# Reading mutations in a minibinder against chromate resistance protein

The target is a chromate resistance protein.

Target sequence: MKWVTREKVHVDRVACPWLIKRFIDPEAEFIFVPRDTDPSTIKDGIPFDMRGVELGHHVINVRYAFMEKYNIQNPALKRIQLIVREADTHPENPSPLAVALDIFGRGYTLLCKDDYETLEKEFYLYDALYAYFKENKVK

Starting minibinder: HEEERRERLRELFELRDAILEQRRQFRRAMRELRRVLRQERRKETDEAGREAVDAKRERLDRVQEAFEDVFDELMEAVERQIAEAAQ

The predicted pose of the binder on its target:
């Protein structure tokens, strides 16, 4: 299935594609369009994190909308989503992982890295985080 | 255009400094987690308990390896763009 979102990758726009590819649609293909693209003109694929779509463009709403729509109850995913939220919202005392994810997203954006290459590299990060938290009986 | 280049270089230097600082903080956090895992391993009384802690440490190794790879890539990219903007 094709999944369509705005270009200019942020922390949220890597975490959501990772969630889709690993837990929703293993055959997902990601298409990045200009930020001002009208979602109603998209004829092939599922739009997400765009103006006026079911899987809305607000960072918090996109993460909650995915988890609600697909009934995701995984504790490891919830821990990852909290870290991503910290990276997006910049709380007073963020975890070191959240700060690292934030600088990765900002760095890739400022340095104009290829969105597809960015996803491939950062999916590896989220896979490692998931493996670490999935088996976590210890903090 | 000269003003744009100076502003771009300023942004790149600030990004480089932020990456370096966050890499230091990340490494400090990883060292602390490894110390905690070593203490937990010492408290285990059977082999199954020790193996579970060892598996956890191996997964932490994978997390650190993944994050370090991205830190390396970003540092290489920012240094390259600094060199390009300075030309």
């Amino acid at each position: 299935m094709k999944w369509v979102t705005r270009e200019k990758v942020h922390v949220d726009r890597v975490a959501c594609p990772w969630l889709i590819k690993r837990f929703i649609d293993p055959e997902a293909e990601f298409i990045f369009v200009p930020r001002d693209t009208d979602p109603s003109t998209i004829k092939d694929g599922i739009p997400f994190d765009m103006r006026g779509v079911e899987l809305g463009h607000h960072v918090i709403n996109v993460r909650y909308a995915f988890m609600e729509k697909y009934n995701i109850q995984n504790p490891a995913l919830k821990r990852i989503q909290l870290i991503v939220r910290e990276a997006d919202t910049h709380p007073e005392n963020p975890s070191p992982l959240a700060v690292a994810l934030d600088i990765f997203g900002r760095g890739y954006t400022l340095l104009c890295k290829d969105d597809y290459e960015t996803l491939e590299k950062e999916f590896y990060l989220y896979d490692a985080l998931y493996a670490y938290f999935k088996e976590n009986k210890v903090k | 255009h000269e003003e744009e280049r100076r502003e771009r270089l300023r942004e790149l230097f600030e990004l480089r400094d932020a990456i370096l600082e966050q890499r230091r903080q990340f490494r400090r956090a990883m060292r602390e987690l490894r110390r905690v895992l070593r203490q937990e391993r010492r408290k285990e009384t059977d082999e199954a308990g020790r193996e579970a802690v060892d598996a956890k440490r191996e997964r932490l190794d994978r997390v650190q390896e993944a994050f370090e790879d991205v830190f390396d890539e970003l540092m290489e990219a920012v240094e390259r763009q600094i060199a390009e903007a300075a030309q």

Every structure and binding effect described here is inferred by computation, and none has been measured.

## 1. A85L

Binder residue A85 sits near the end of helix 2 and makes no lasting contact with the target.

Bottom line on A85L: improved predicted binding. The leucine stays off the target too, and binder E40 loses its contact with target V138, so the contacts do not explain the gain. Leucine might help the binder's own packing. This design becomes the incumbent.

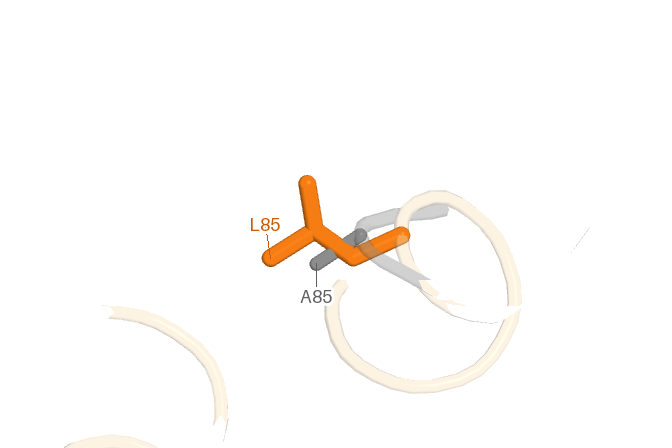
A85L, with no target residue near enough to draw; close-ups show the old side chain in gray, the new one in orange and target residues in blue. Only one of the repeated predictions is pictured each time, with dashes for its possible hydrogen bonds; the discussion ignores those that don't recur across predictions.

## 2. K56A

K56, in binder helix 2, hydrogen-bonds to the backbone of target Y132 and E135 and lies against both residues and V138.

Here is the call for K56A: predicted binding is sharply down. The model can no longer place the binder reliably. Lysine offers a long hydrocarbon stem for packing and an amino tip for backbone carbonyls, and losing both probably unfastens this end of the interface. The incumbent stays.

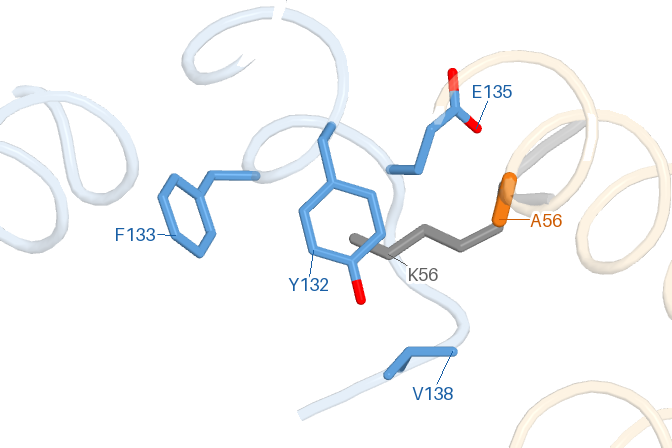
K56A laid onto the earlier pose, with target Y132, F133, E135 and V138.

## 3. E44D and A66M

E44 lies in the binder's connecting loop, with no regular target contact. A66, in helix 2, rests against target Y124 and L125.

The predicted verdict on E44D with A66M is greatly reduced binding. No dependable complex emerges. Methionine may be too long for the space alanine occupies, or aspartate may disturb the loop, but the pair cannot tell us which. Neither is kept.

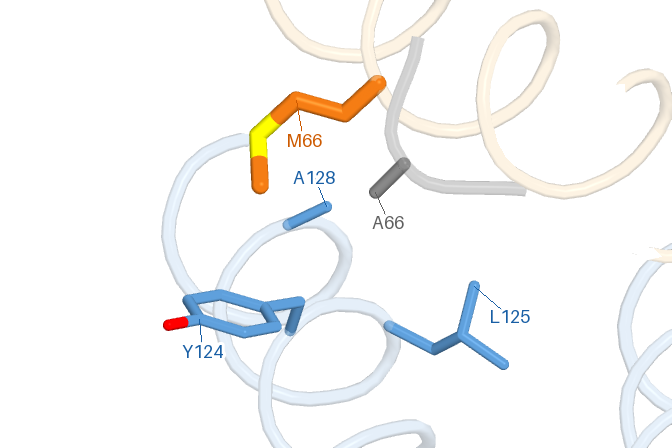
A66M, with target Y124, L125 and A128.

## 4. L12K and R59Y

Binder L12, in helix 1, only grazes target L111. R59, in helix 2, lies along target A131, Y132 and E135 and forms a salt bridge with E135.

With the incumbent as the baseline, L12K with R59Y greatly lowers predicted affinity. The binding arrangement becomes uncertain. Tyrosine cannot supply arginine's charge, and lysine brings a charge close to a hydrophobic residue. Either could be responsible, and both are dropped.

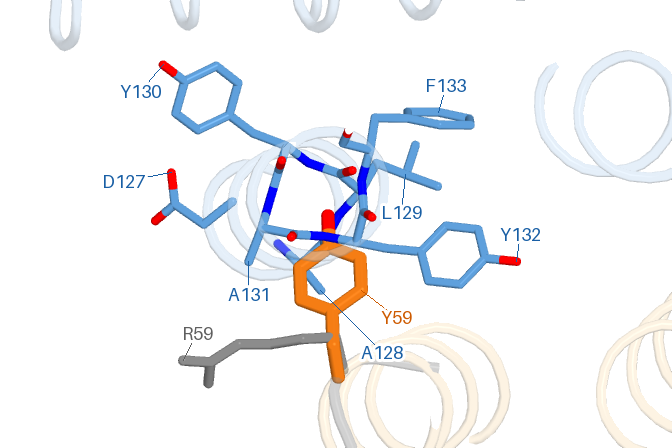
R59Y laid onto the earlier pose, with target residues D127 through F133.

## 5. L15G

From binder helix 1, L15 covers a patch formed by target I103, G107, L110 and L111.

Bottom line on L15G: much poorer predicted binding. Glycine keeps no consistent contact, and the binder adopts a different pose. Because target G107 has no side chain, it leaves room that a leucine can fill. Removing that leucine likely costs hydrophobic burial, and glycine also tends to weaken helices. L15 remains.

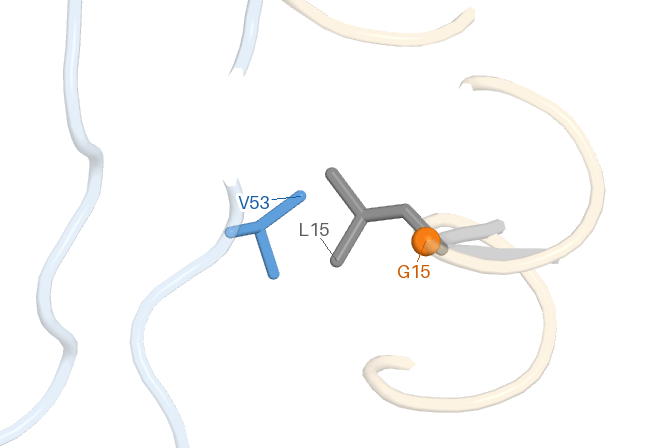
L15G with the old binder laid onto the new pose, showing target V53.

## 6. F26K and Q81K

Binder F26, in helix 1, leans on target L97. Q81, late in helix 2, hydrogen-bonds to the backbone of target L111.

Here is the call for F26K with Q81K: computed binding is far down. The model finds no convincing placement. Both mutations put a charge beside a target leucine, one at the expense of an aromatic ring and the other of a hydrogen-bonding amide. Their costs cannot be separated, and the incumbent stands.

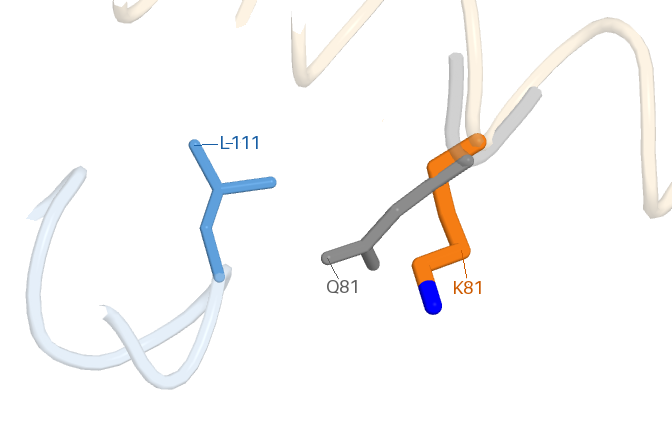
Q81K laid onto the earlier pose, with target L111.

## 7. L33V and Q81Y

L33, in binder helix 1, just brushes target Y132. Binder Q81 makes its hydrogen bond to the L111 backbone.

The verdict on L33V with Q81Y is a steep drop in predicted binding. Again the pose is unresolved. Both replacements of Q81 accompany large losses, which suggests that its amide matters, but neither was made alone. Valine is also shorter than leucine and less suited to a helix. The design is set aside.

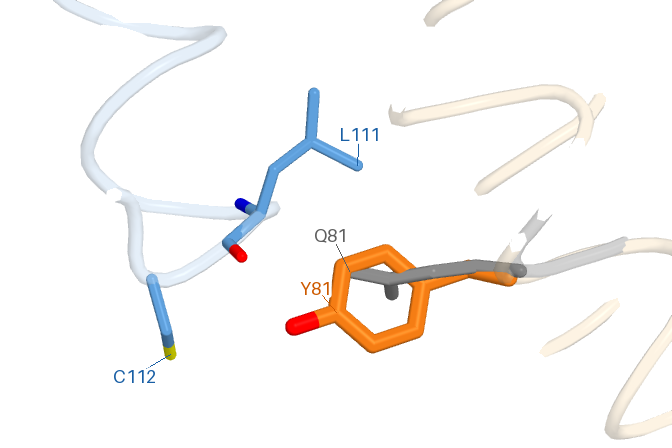
Q81Y laid onto the earlier pose, with target L111 and C112.

## 8. A66S

This mutation adds a hydroxyl to binder A66, whose methyl group meets target Y124 and L125.

Against the incumbent, A66S greatly lowers modelled affinity. No trustworthy pose remains to inspect. Serine is close to alanine in size, so crowding is an unlikely cause. More plausibly, it offers too little nonpolar surface here and supports the helix less well. Alanine is retained.

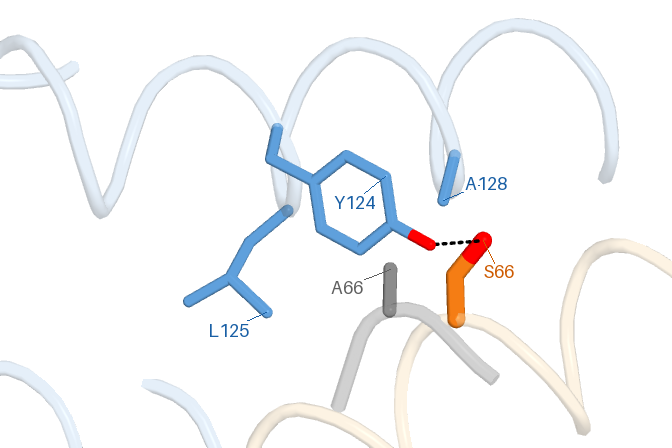
A66S, with target Y124, L125 and A128.

## 9. E11D and A66V

Binder E11, in helix 1, lies against target L110, while A66 sits on target Y124 and L125.

Bottom line on E11D with A66V: poorer predicted binding. The shorter D11 no longer holds contact with the target, and V66 keeps L125 but not Y124. Elsewhere, binder A77 gains target L111, binder L15 loses it, and binder E73 loses a salt bridge to target K113. The scattered changes suggest a small shift in seating, which either mutation could cause. The incumbent is unchanged.

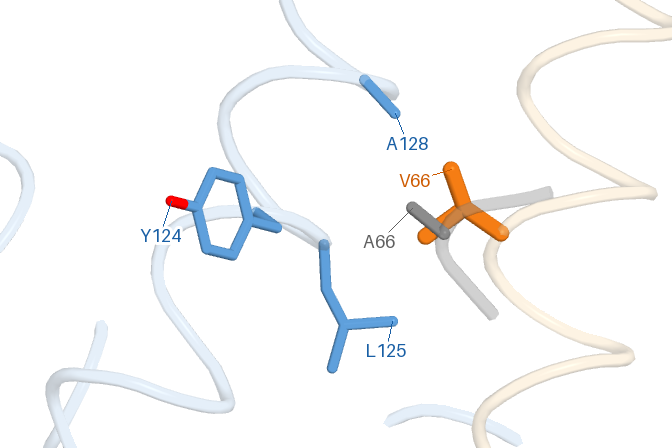
A66V, with target Y124, L125 and A128.

## 10. A55R and E73D

Both positions are in binder helix 2. A55 scarcely reaches target E135, and E73 forms salt bridges with target K113 and K121.

Here is the call for A55R with E73D: predicted binding is up. R55 makes a salt bridge with E135, while D73 gives up the lysine pairings in this model and hydrogen-bonds to target Y108. Arginine's reach and charge suit the acidic neighbor, and the shorter aspartate may sit well beside the tyrosine hydroxyl. Neither can be credited alone, and both enter the incumbent.

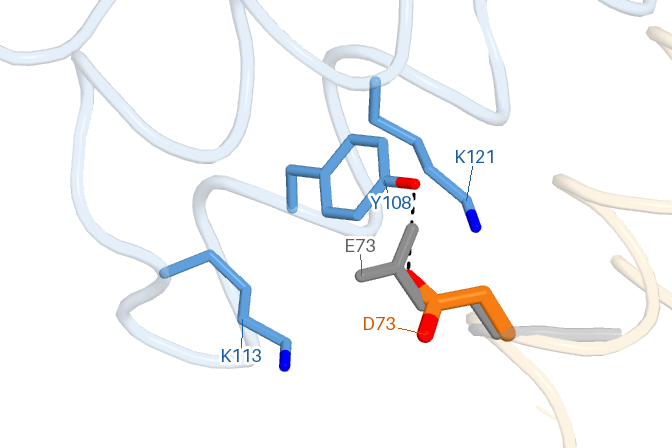
E73D, with target Y108, K113 and K121.

## 11. V70A

Binder V70, in helix 2, nestles against the rings of target F104 and Y108.

The computed verdict on V70A is much weaker binding. Alanine touches F104 and L125 but loses Y108. Binder D73 gains a salt bridge to target K121, yet binder R8 and L15 both let go of target L110, and binder A66 leaves L125. Valine's branches probably fill space that keeps the helices seated, a loss the added charge pair does not offset. V70 stays.

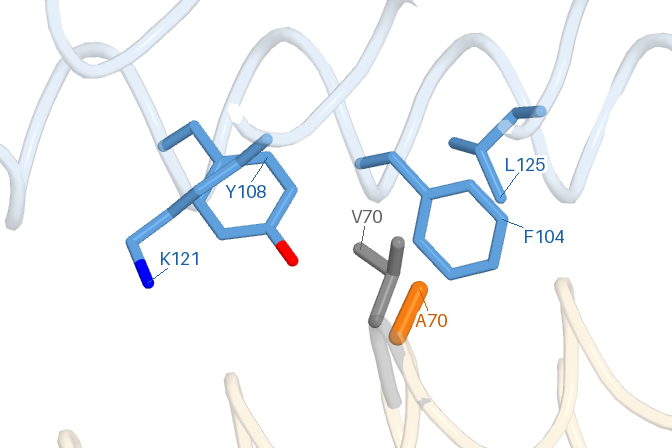
V70A, with target F104, Y108, K121 and L125.

## 12. A77L

Farther along binder helix 2, A77 makes only glancing contact with target L111 and K113.

Relative to the incumbent, A77L raises predicted affinity for the target. L77 reaches target Y108, and binder D73 now packs against that residue too. The larger hydrophobic side chain likely covers aromatic surface that alanine leaves open, while still favoring a helix. The incumbent now carries A85L, A55R, E73D and A77L.

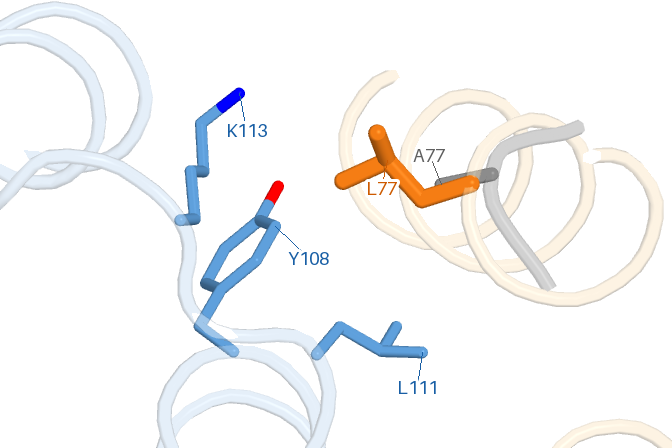
A77L, with target Y108, L111 and K113.

## 13. E44V

Binder E44, in the loop between the helices, has no persistent partner on the target.

Bottom line on E44V: far poorer predicted binding. The complex cannot be modelled with confidence, and no direct contact accounts for this. Glutamate may help shape the loop and so align the helices. The result also cautions against blaming A66M alone in design 3, which changed E44 as well. The mutation is discarded.

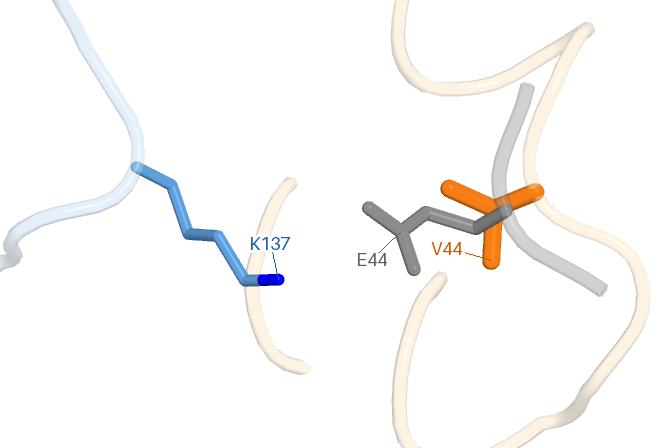
E44V laid onto the earlier pose, with target K137.

## 14. E21R

This mutation reverses the charge at binder E21, a helix 1 position that does not regularly meet the target.

Here is the call for E21R: predicted binding is essentially flat. Arginine finds no partner either, although binder K56 adds a hydrogen bond to the backbone of target V138. Charge probably matters little at a position away from the interface. The incumbent keeps E21.

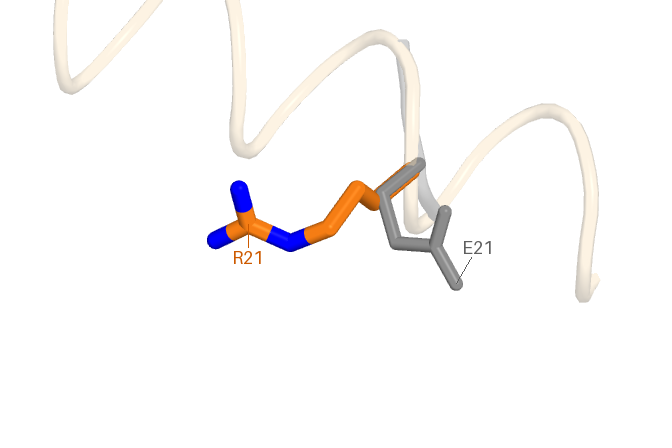
E21R, with no target residue close enough to be drawn.

## 15. L15V

In the incumbent, binder L15 rests on target G107, L110 and L111.

The verdict on L15V is greatly reduced binding in the prediction. The binder has no well-defined placement. Taken with L15G, this suggests that hydrophobic character alone is insufficient. Both replacements are shorter than leucine and less favorable in a helix, so reach and helix stability may each matter. Leucine stays.

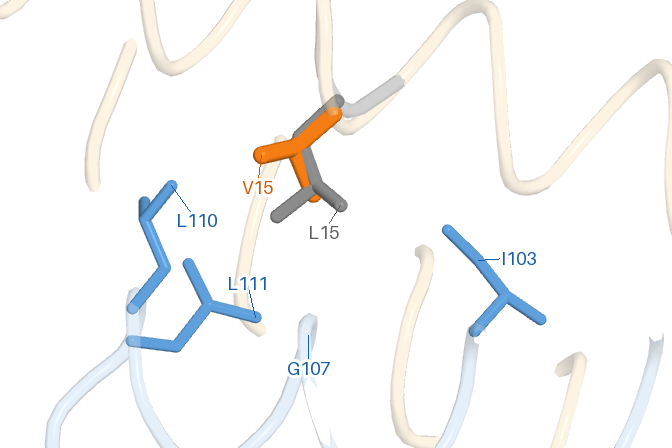
L15V laid onto the earlier pose, with target I103, G107, L110 and L111.

## 16. Q22P and A66T

Binder Q22, in helix 1, lies against target V99 and I103. Binder A66 now contacts only L125.

With the incumbent as the baseline, Q22P with A66T leaves predicted affinity about level. P22 keeps both neighbors, despite proline's tendency to bend helices, and T66 touches Y124 and L125. Binder D73 gains a salt bridge to target K121 but stops packing against Y108, and binder L77 adds target L111.

Threonine's methyl may supply nonpolar contact that serine lacks. However, the incumbent has changed since design 8, and the paired mutations could offset each other. Neither is carried forward.

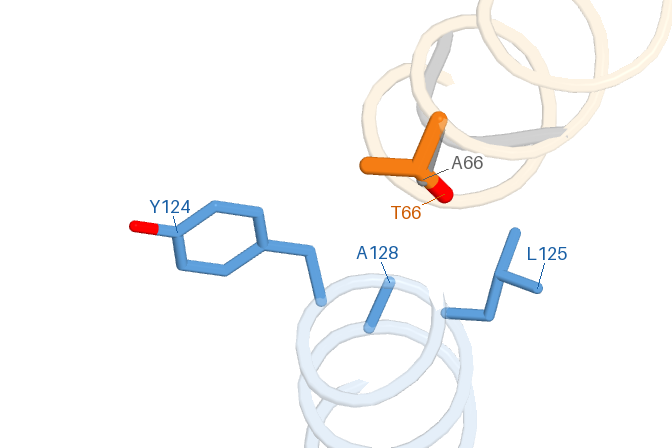
A66T, with target Y124, L125 and A128.

## What this target favors

The best design overall is design 12, which combines A55R, E73D, A77L and A85L. It is predicted to bind far better than the starting minibinder, with a confidently modelled interface.

Final sequence: HEEERRERLRELFELRDAILEQRRQFRRAMRELRRVLRQERRKETDEAGREAVDRKRERLDRVQEAFEDVFDDLMELVERQIAELAQ

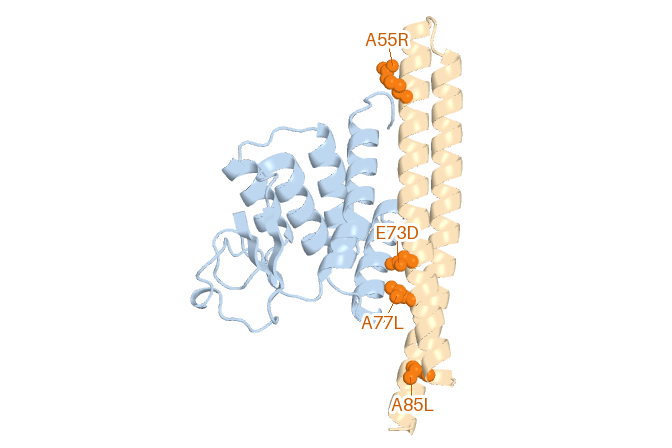
The whole final complex, with the target pale blue, the binder pale orange and side chains that differ from the start as orange spheres.

The predictions favor a well-filled hydrophobic center. Binder F67 lies against target L97, A100, L101, F104, L125 and L129, flanked by binder V63, F71 and L74, though none of these was mutated. Single mutations support valine at binder position 70, against target F104 and Y108, and leucine at 77, against Y108. They also support leucine at 15, over target G107, L110 and L111. At 66, beside target L125, alanine is the safest choice, with threonine apparently tolerated in one pairing.

Around that center, the models favor polar side chains that reach a partner. Binder K56 holds the backbone of target Y132 and E135, while binder R8 and Q81 hold the backbone of L110 and L111, respectively. Binder R55 pairs with target E135, and binder D73 hydrogen-bonds to Y108 and, in the final model, pairs with K113. Of these residues, only K56 was tested alone.

The predictions argue against shortening binder L15, K56 or V70, against serine at 66 and, less firmly, against replacing F26, R59 or Q81. Positions off the interface deserve care too: they favor leucine over alanine at 85 and glutamate over valine at 44, although neither position holds a steady contact with the target.